# An antibody Fv against a putative pterin-4-alpha-carbinolamine dehydratase

The target is a putative pterin-4-alpha-carbinolamine dehydratase from Actinomycetota.

Target sequence: MSTLDDDAVASALAGLAWEREGNELVKTVKLKDFAQAMRFVNAVAEAAEAANHHPDISISWNTVRLQLSTHSAGGITQKDLDLARRIDGLG

Starting Fv, numbered sequentially along each chain: VH: QVQLLESGGKLVKPGGSLRLSCAASGFYFEFHRMIWIRQAPGKGLEWISYISTKGGSTIYADSLMGRFTISRDNAKNSLYLQMNSLRTEDTAVYYCARYDVGINEEGGSEPAFDHWGQGTLVTVSS VL: DIVMTQSPLSLPVTPGEPASISCRSSQSLLNSNGNNYLEWYLQKPGQSPQLLIYLASNRASGVPDRFSGSGSGTDFTLKISRVEAEDAGVYYCMQFLEGPLTFGGGTKVEIK

The predicted pose of the binder on its target:
Amino acid sequence: MSTLDDDAVASALAGLAWEREGNELVKTVKLKDFAQAMRFVNAVAEAAEAANHHPDISISWNTVRLQLSTHSAGGITQKDLDLARRIDGLG
Amino acid sequence: QVQLLESGGKLVKPGGSLRLSCAASGFYFEFHRMIWIRQAPGKGLEWISYISTKGGSTIYADSLMGRFTISRDNAKNSLYLQMNSLRTEDTAVYYCARYDVGINEEGGSEPAFDHWGQGTLVTVSS
Amino acid sequence: DIVMTQSPLSLPVTPGEPASISCRSSQSLLNSNGNNYLEWYLQKPGQSPQLLIYLASNRASGVPDRFSGSGSGTDFTLKISRVEAEDAGVYYCMQFLEGPLTFGGGTKVEIK
Repeated sequence: MSTLDDDAVASALAGLAWEREGNELVKTVKLKDFAQAMRFVNAVAEAAEAANHHPDISISWNTVRLQLSTHSAGGITQKDLDLARRIDGLG
Repeated sequence: QVQLLESGGKLVKPGGSLRLSCAASGFYFEFHRMIWIRQAPGKGLEWISYISTKGGSTIYADSLMGRFTISRDNAKNSLYLQMNSLRTEDTAVYYCARYDVGINEEGGSEPAFDHWGQGTLVTVSS
Repeated sequence: DIVMTQSPLSLPVTPGEPASISCRSSQSLLNSNGNNYLEWYLQKPGQSPQLLIYLASNRASGVPDRFSGSGSGTDFTLKISRVEAEDAGVYYCMQFLEGPLTFGGGTKVEIK
């Protein structure tokens, strides 16, 4: 699976609640409280397992940071974009 | 409440430059992507530019031909549009809007464009 | 770019009667998450656009239930069950599935 070029990533990001940082897609979500943050994280975990593709997940109280990349390809692939879209639809 | 207030629209001669501002209040500006949309008199809506939350990613409509630059200052809760080499076809009302695609605080979906400014008129005429 | 085509361009309506506006996209707006990435707006004379419908079928906060959105994929419809005088203005659809974001050409609803 090859990495996507910069223009393809930029076009896809317009429709996503994610940003590009280097070779990763990054999403930061601020929830109402810790309980809501954990519910969101568990929903993300379910989507990641179904896709067999997993973000790095960081939680600080009510704030969740997700990072997606395809390490084996050394950058952003369609798998990253597909999971990012699925995560944006959670709820 | 969420407020967006555009300013800086005025009469400018063709070939001139102009900088528009959009002041944001009532929300955490640094967590939201922002866009500019314009509407020529008697015409429809045209998306023209997008900027990521930190300003690291920007996208422009091809029709701008590289003449406009979107930027933001998160410390000042402000969005900017630098317009250069203005042409008569750039005459329009310019709106800033908050671009919300993602999960709300309750985990549900958000509308993409629920918050628009009132617009500022740019007139390009000799 | 995804082209958005609206019809009709102009729609004169008698108050109390229904109205229907069509929006067609050049490619499917249906995301793998099951949502259609389409919104509808109303721009009343002299005002900025206001959101009516998001994700093709959800009414925005404060929007009367006489407004409804339907459709999926490439074909979408906005319906007003009984038009009121305050519904006059130009209606736009917009896709946000991918950049550049694009709007339909607008449908002007006129009250007869």

Every structure and binding outcome here is a computed prediction, not a measurement.

## CDR-H1, CDR-H2 and their neighbors

Step 1 mutates VH R to L at position 33 (CDR-H1), VH G to N at position 107 (CDR-H3) and VL N to W at position 33 (CDR-L1). The starting design, our incumbent, cannot be placed reliably on the target, so these residues have no known partners. The mutations yield a binder predicted to grip less firmly. It is not reliably placed either, so no contact explains the loss.

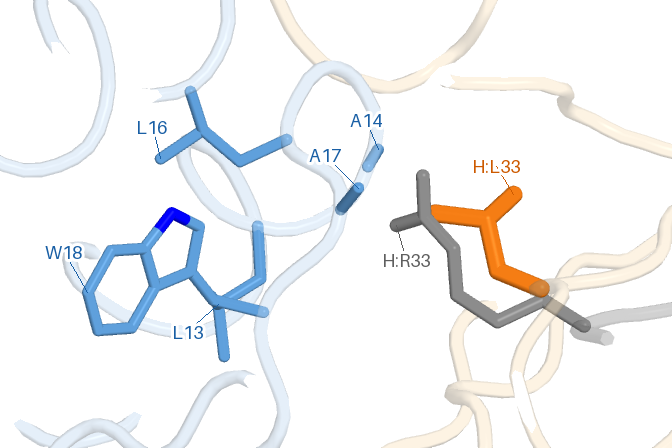
VH R to L at position 33 near target L13, A14 and W18, with the old side chain gray, the new one orange and target residues blue. Only one of the repeated predictions is pictured each time, with dashes for its possible hydrogen bonds; only those that persist from model to model count as bonds in the text.

Step 2 makes T to G at position 53 and S to N at position 57, two VH CDR-H2 sites without defined contacts. Against the incumbent, the variant is predicted to bind more weakly. Its docking remains uncertain.

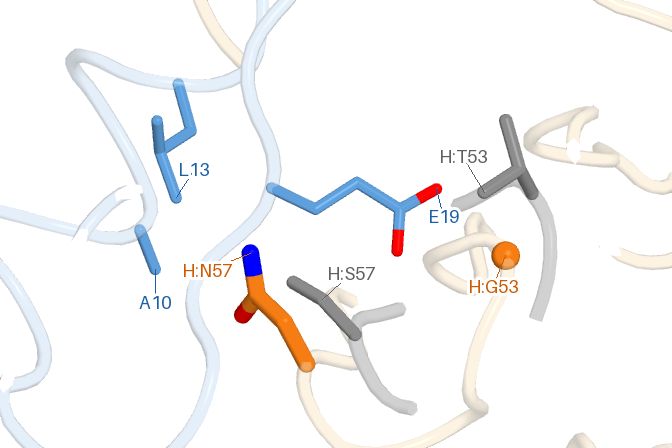
VH T to G at position 53 and S to N at position 57, with target A10, L13 and E19.

## CDR-H3 and the VL loops

Step 3 pairs VH N to K at position 104 with VL G to K at position 99 (CDR-L3), neither with a known partner. The model says this weakens the interface. The added positive charge brings no settled orientation.

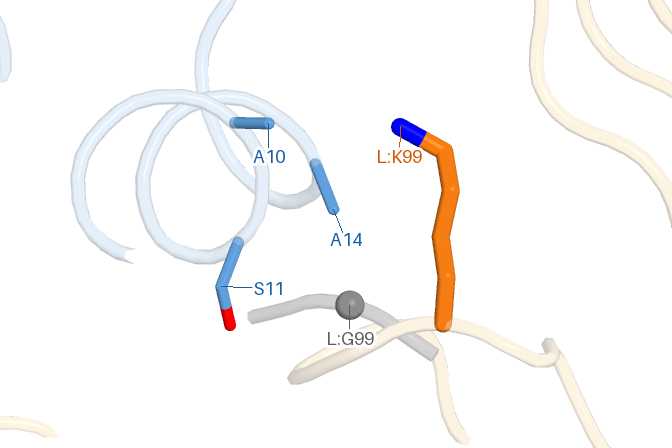
VL G to K at position 99, with target A10, S11 and A14.

Step 4 takes VH Y to T at position 99, VL Y to K at position 37 and VL E to S at position 98, again without contacts to go on. Relative to the incumbent, the predicted association weakens. Two aromatic rings are gone, but without a dependable complex I cannot blame them.

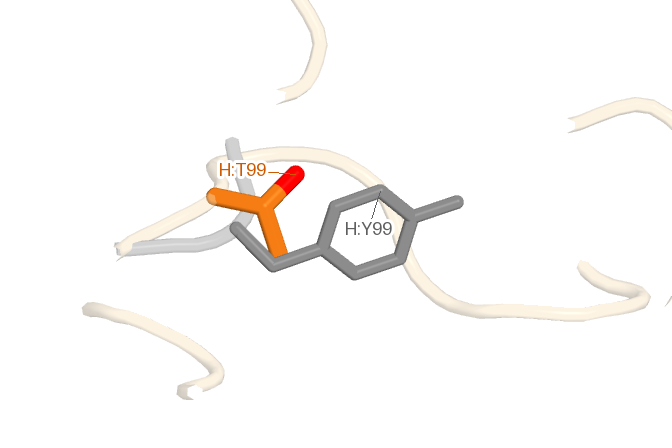
VH Y to T at position 99, with the old binder overlaid on the new pose and no target residue close enough to draw.

Step 5 combines VH Y to W at position 50, VH Y to V at position 99 and VL E to Y at position 98, all with unknown partners. All told, the variant is expected to bind more weakly. Rearranging the aromatics leaves the docking unresolved.

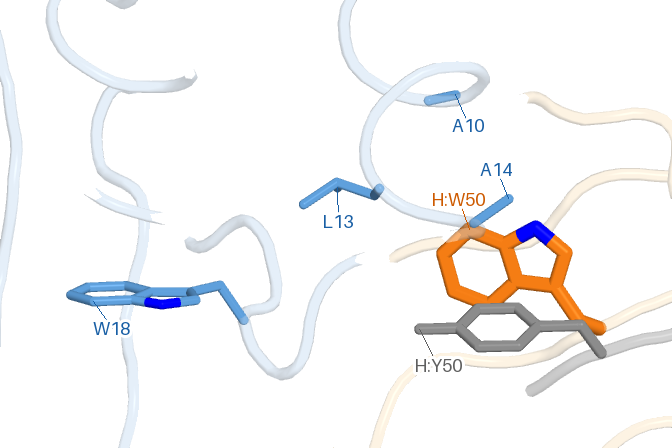
VH Y to W at position 50, with target A10, L13, A14 and W18.

Step 6 puts charges at two unassigned VH sites, T to K at position 53 and V to E at position 101. This yields a binder with a looser predicted grip than the incumbent's. Neither charge finds an identifiable partner.

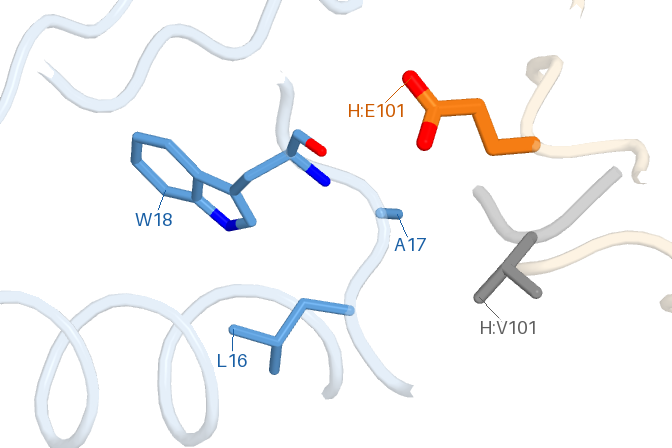
VH V to E at position 101 near target L16, A17 and W18, with the old binder overlaid on the new pose.

Step 7 replaces glycines of unknown role: VH G to S at position 102, VH G to A at position 107 and VL G to Q at position 99. Set beside the incumbent, the variant binds more weakly in the model. Replacing glycine restricts the backbone, but no trustworthy structure shows whether that matters here.

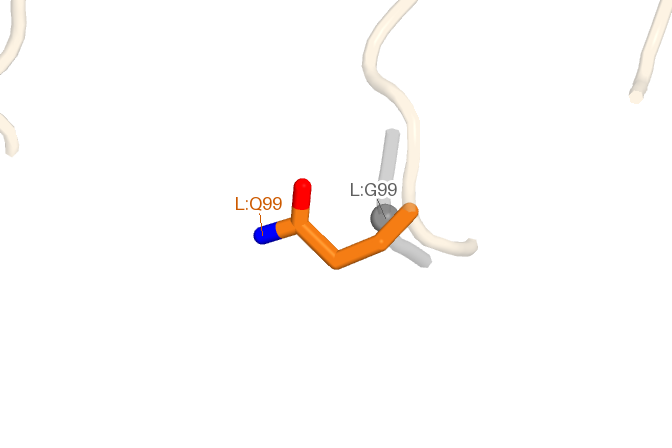
VL G to Q at position 99, with the old binder overlaid on the new pose and no target residue within drawing range.

## Across the combining site

Step 8 makes VH F to L at position 31, VH G to H at position 102 and VL N to R at position 31, none with established contacts. The model says the interface weakens, and offers no firm arrangement to explain why.

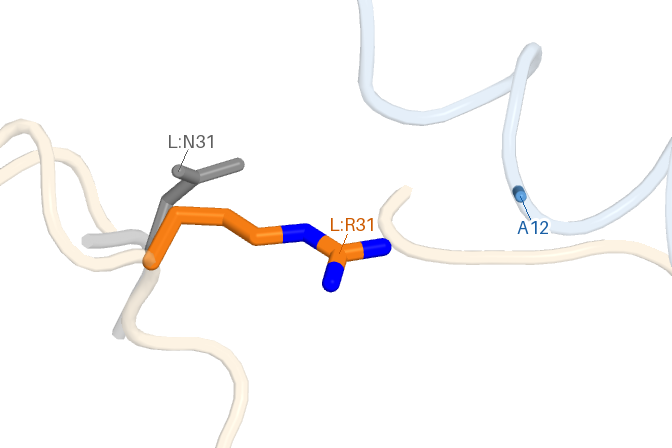
VL N to R at position 31 near target A12, with the old binder overlaid on the new pose.

Step 9 tries VH R to P at position 33, VH K to R at position 54 and VL N to E at position 35, whose partners are likewise undefined. Relative to the incumbent, the computed association is weaker. Proline might strain CDR-H1, though the placement is too uncertain to tell.

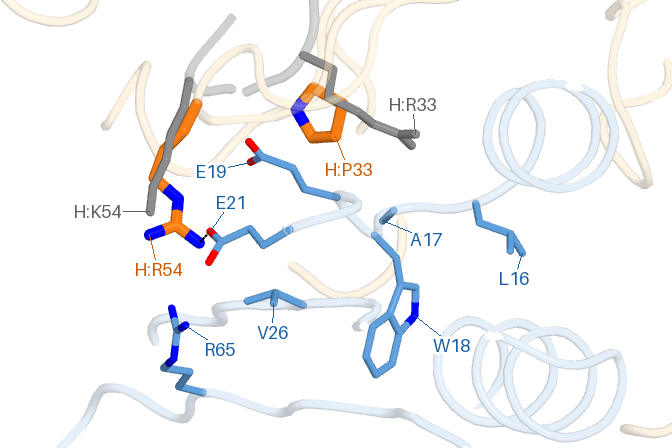
VH K to R at position 54 and R to P at position 33, with target residues including W18, E19 and E21.

Step 10 removes two VH charges with no assigned partners, through R to Y at position 33 and E to L at position 105. Overall, the variant is predicted to bind more weakly. The extra hydrophobic surface does not settle the complex.

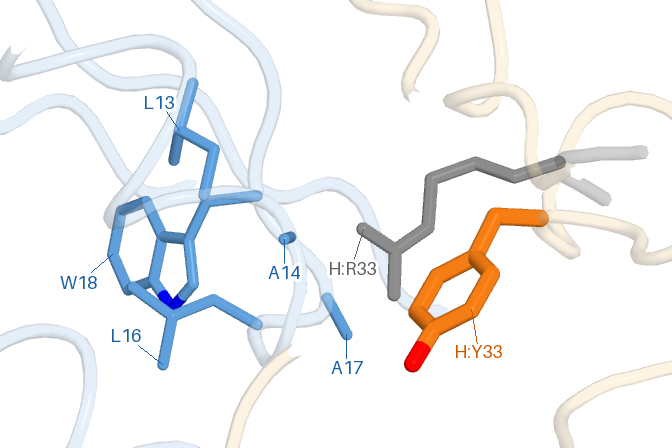
VH R to Y at position 33, with target L13, A14, L16, A17 and W18.

Step 11 makes VH I to W at position 103, VL L to W at position 97 and VL L to T at position 101, all aliphatic residues without known contacts. The resulting binder is expected to grip less firmly than the incumbent. The bulky rings find no dependable seat.

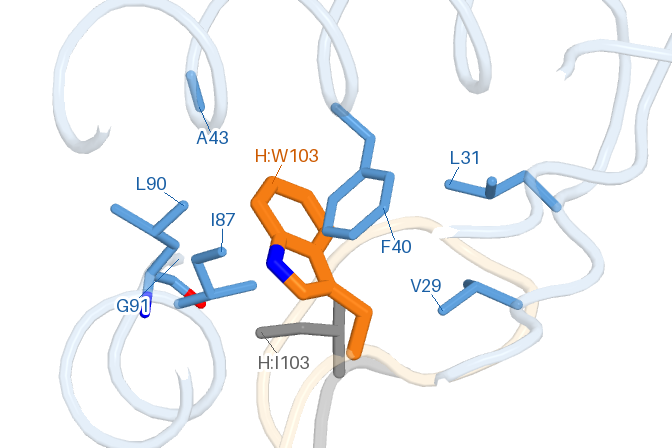
VH I to W at position 103, with target residues including V29, F40, I87 and L90.

Step 12 combines VH T to G at position 53, VH G to E at position 102 and VL E to Q at position 98, again with no known partners. Against the incumbent, this variant is predicted to bind far more tightly, and it becomes the new incumbent.

The Fv now docks in a defined way. The VH G53 backbone hydrogen-bonds to target E19, on a strand. VL Q98 grazes target S11 and A14 in the first helix, while VH E102 makes no consistent contact. Glycine may let CDR-H2 approach the strand, but it also appeared in the weaker variant of step 2, so I cannot credit it alone.

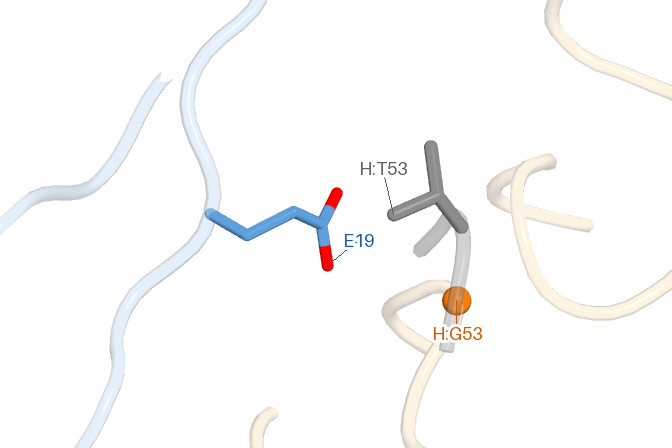
VH T to G at position 53, with target E19.

## CDR-H1, CDR-L3 and the target's first helix

Step 13 makes VH R to S at position 33 and VL G to S at position 99. In the incumbent, VH R33 hydrogen-bonds to the backbone of target L13, A14, L16 and W18 and forms a salt bridge with E19. The VL G99 backbone hydrogen-bonds to target S11, including its main chain.

The model says these mutations greatly weaken the interface, and the defined docking disappears. Arginine suits the exposed carbonyls at a helix end, and serine probably cannot reach them. A side chain at VL 99 might also crowd the helix, and this step cannot separate the two effects.

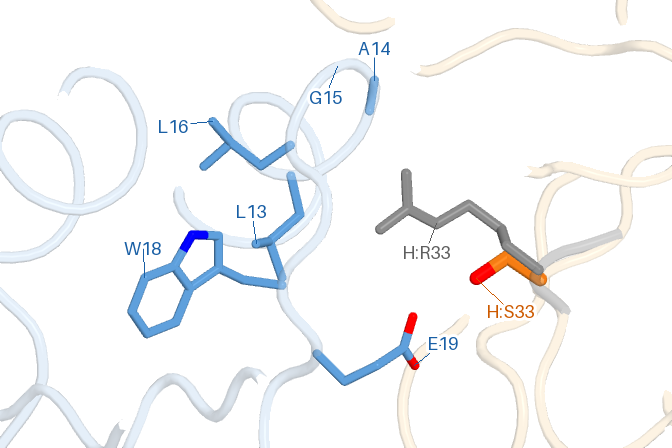
VH R to S at position 33, overlaid on the earlier design's pose, with target residues including L13, A14, W18 and E19.

Step 14 makes VH S to T at position 52, VL S to V at position 32 and VL Y to E at position 37. VH S52 just brushes target E19, VL S32 has no regular partner, and VL Y37 rests against target G15. Relative to the incumbent, the predicted association is much weaker, with no reliable placement. One plausible cause is trading a ring that lies well against glycine for a carboxylate that is costly to bury.

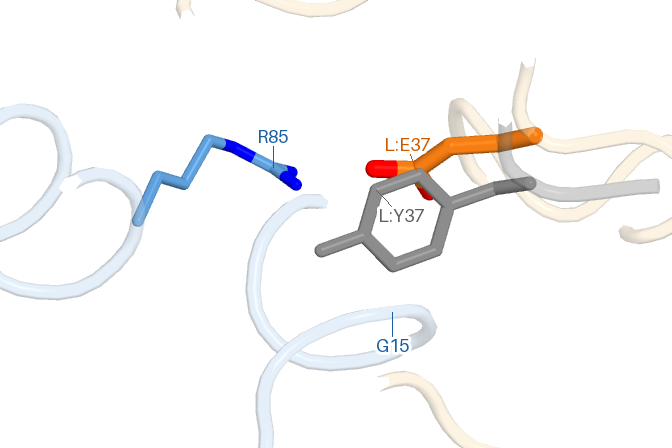
VL Y to E at position 37, overlaid on the earlier design's pose, with target G15 and R85.

## CDR-H2, CDR-H3 and the adjoining strand

Step 15 makes three VH mutations: Y to V at position 50, K to Y at position 54 and E to V at position 106. Y50 hydrogen-bonds to the target A10 backbone and leans on A14. K54 forms a salt bridge with target E21, and E106 lies against the target's terminal G91.

All told, the variant is predicted to bind far more weakly, and its orientation becomes uncertain. Valine lacks tyrosine's hydroxyl and tyrosine lacks lysine's charge, so the losses may add up.

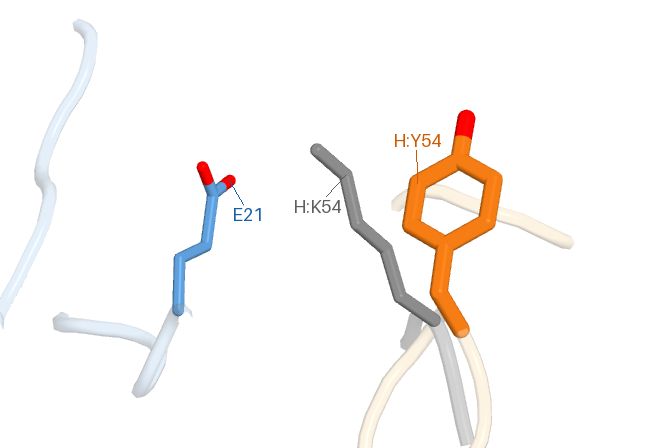
VH K to Y at position 54, overlaid on the earlier design's pose, with target E21.

Step 16 pairs VH S to N at position 57 with VL F to I at position 96. VH S57 has no consistent contact, while VL F96 sits against target G15 and shares a main-chain hydrogen bond with it. The pair yields a binder predicted to grip more firmly, and both mutations carry forward.

VH N57 hydrogen-bonds to the target R20 backbone, and VL I96 only skims target A14 and G15. Elsewhere, VH G53 loses its bond to target E19 and VL Y37 leaves target G15. Asparagine's longer reach may outweigh these losses, although both it and VH G53 were present in step 2. Their value apparently depends on the surrounding residues.

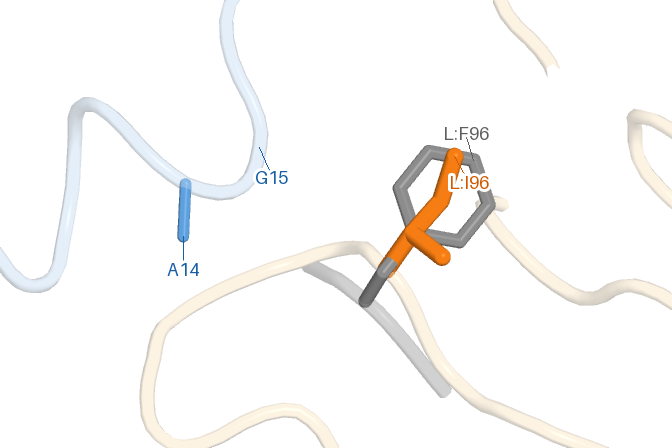
VL F to I at position 96, with target A14 and G15.

Step 17 makes E to T at position 110 and P to L at position 111 in VH CDR-H3, where neither residue holds a regular contact. Against the incumbent, the variant binds more tightly in the model, and both mutations are kept.

VH L111 nestles against target G15, L16 and A17, while T110 still has no steady partner. VH G53 regains its bond to target E19, and VH R33 now lies against E19 but loses its bond to A14. VH Y99 gives up target L16 and A17 and hydrogen-bonds to the A14 backbone instead. Leucine plausibly covers this small nonpolar patch better than proline, though removing the charge at 110 may contribute.

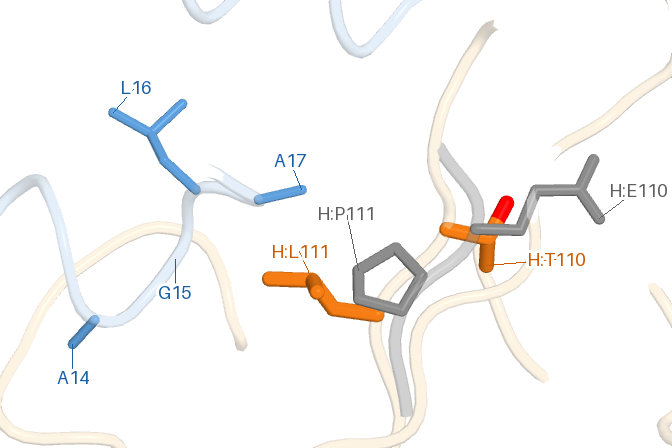
VH P to L at position 111 and E to T at position 110, with target A14, G15, L16 and A17.

## The whole interface

The step 17 design is the best overall, with a confidently modelled interface and much stronger predicted binding than the start. It carries G53, N57, E102, T110 and L111 in VH, and I96 and Q98 in VL.

Its sequence: VH: QVQLLESGGKLVKPGGSLRLSCAASGFYFEFHRMIWIRQAPGKGLEWISYISGKGGNTIYADSLMGRFTISRDNAKNSLYLQMNSLRTEDTAVYYCARYDVEINEEGGSTLAFDHWGQGTLVTVSS VL: DIVMTQSPLSLPVTPGEPASISCRSSQSLLNSNGNNYLEWYLQKPGQSPQLLIYLASNRASGVPDRFSGSGSGTDFTLKISRVEAEDAGVYYCMQILQGPLTFGGGTKVEIK

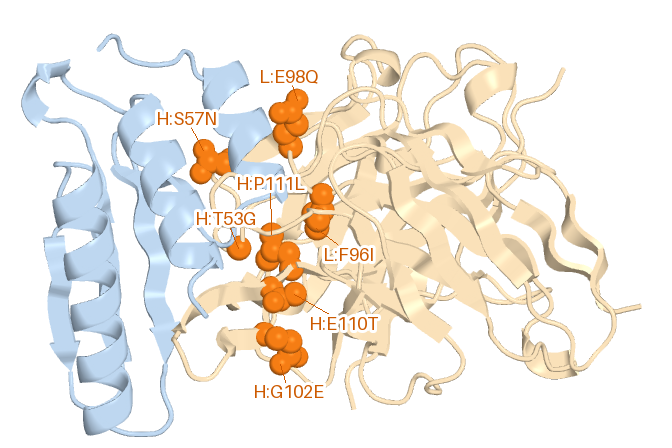
The final complex, with the target pale blue, the binder pale orange and side chains that differ from the start as orange spheres.

The predictions favor a binder that combines backbone hydrogen bonds with nonpolar cover around the end of the target's first helix. VH R33 supplies a long donor to target L13, L16 and W18, and VH Y99 bonds to A14. Aliphatic side chains cover the rest: VH I59 on target A10, VL L101 on A14 and VH L111 on G15 to A17. Glycine at VL 99 brings the backbone up to target S11. Along the strand, glycine at VH 53 and an amide at VH 57 meet target E19 and R20.

A second patch centers on the target's C-terminus. In VH, hydrophobic I103 meets target V29, polar N104 and S109 bond to L90, K27 and D88, and E106 rests on G91. In VL, N31, N33, Y37 and the L97 backbone gather around target R85.

The predictions argue against replacing VH R33 or VL G99, removing the tyrosines at VH 50, VH 99 and VL 37, or giving up VH K54. Each of those mutations was tried only alongside others, so these cautions are inferences.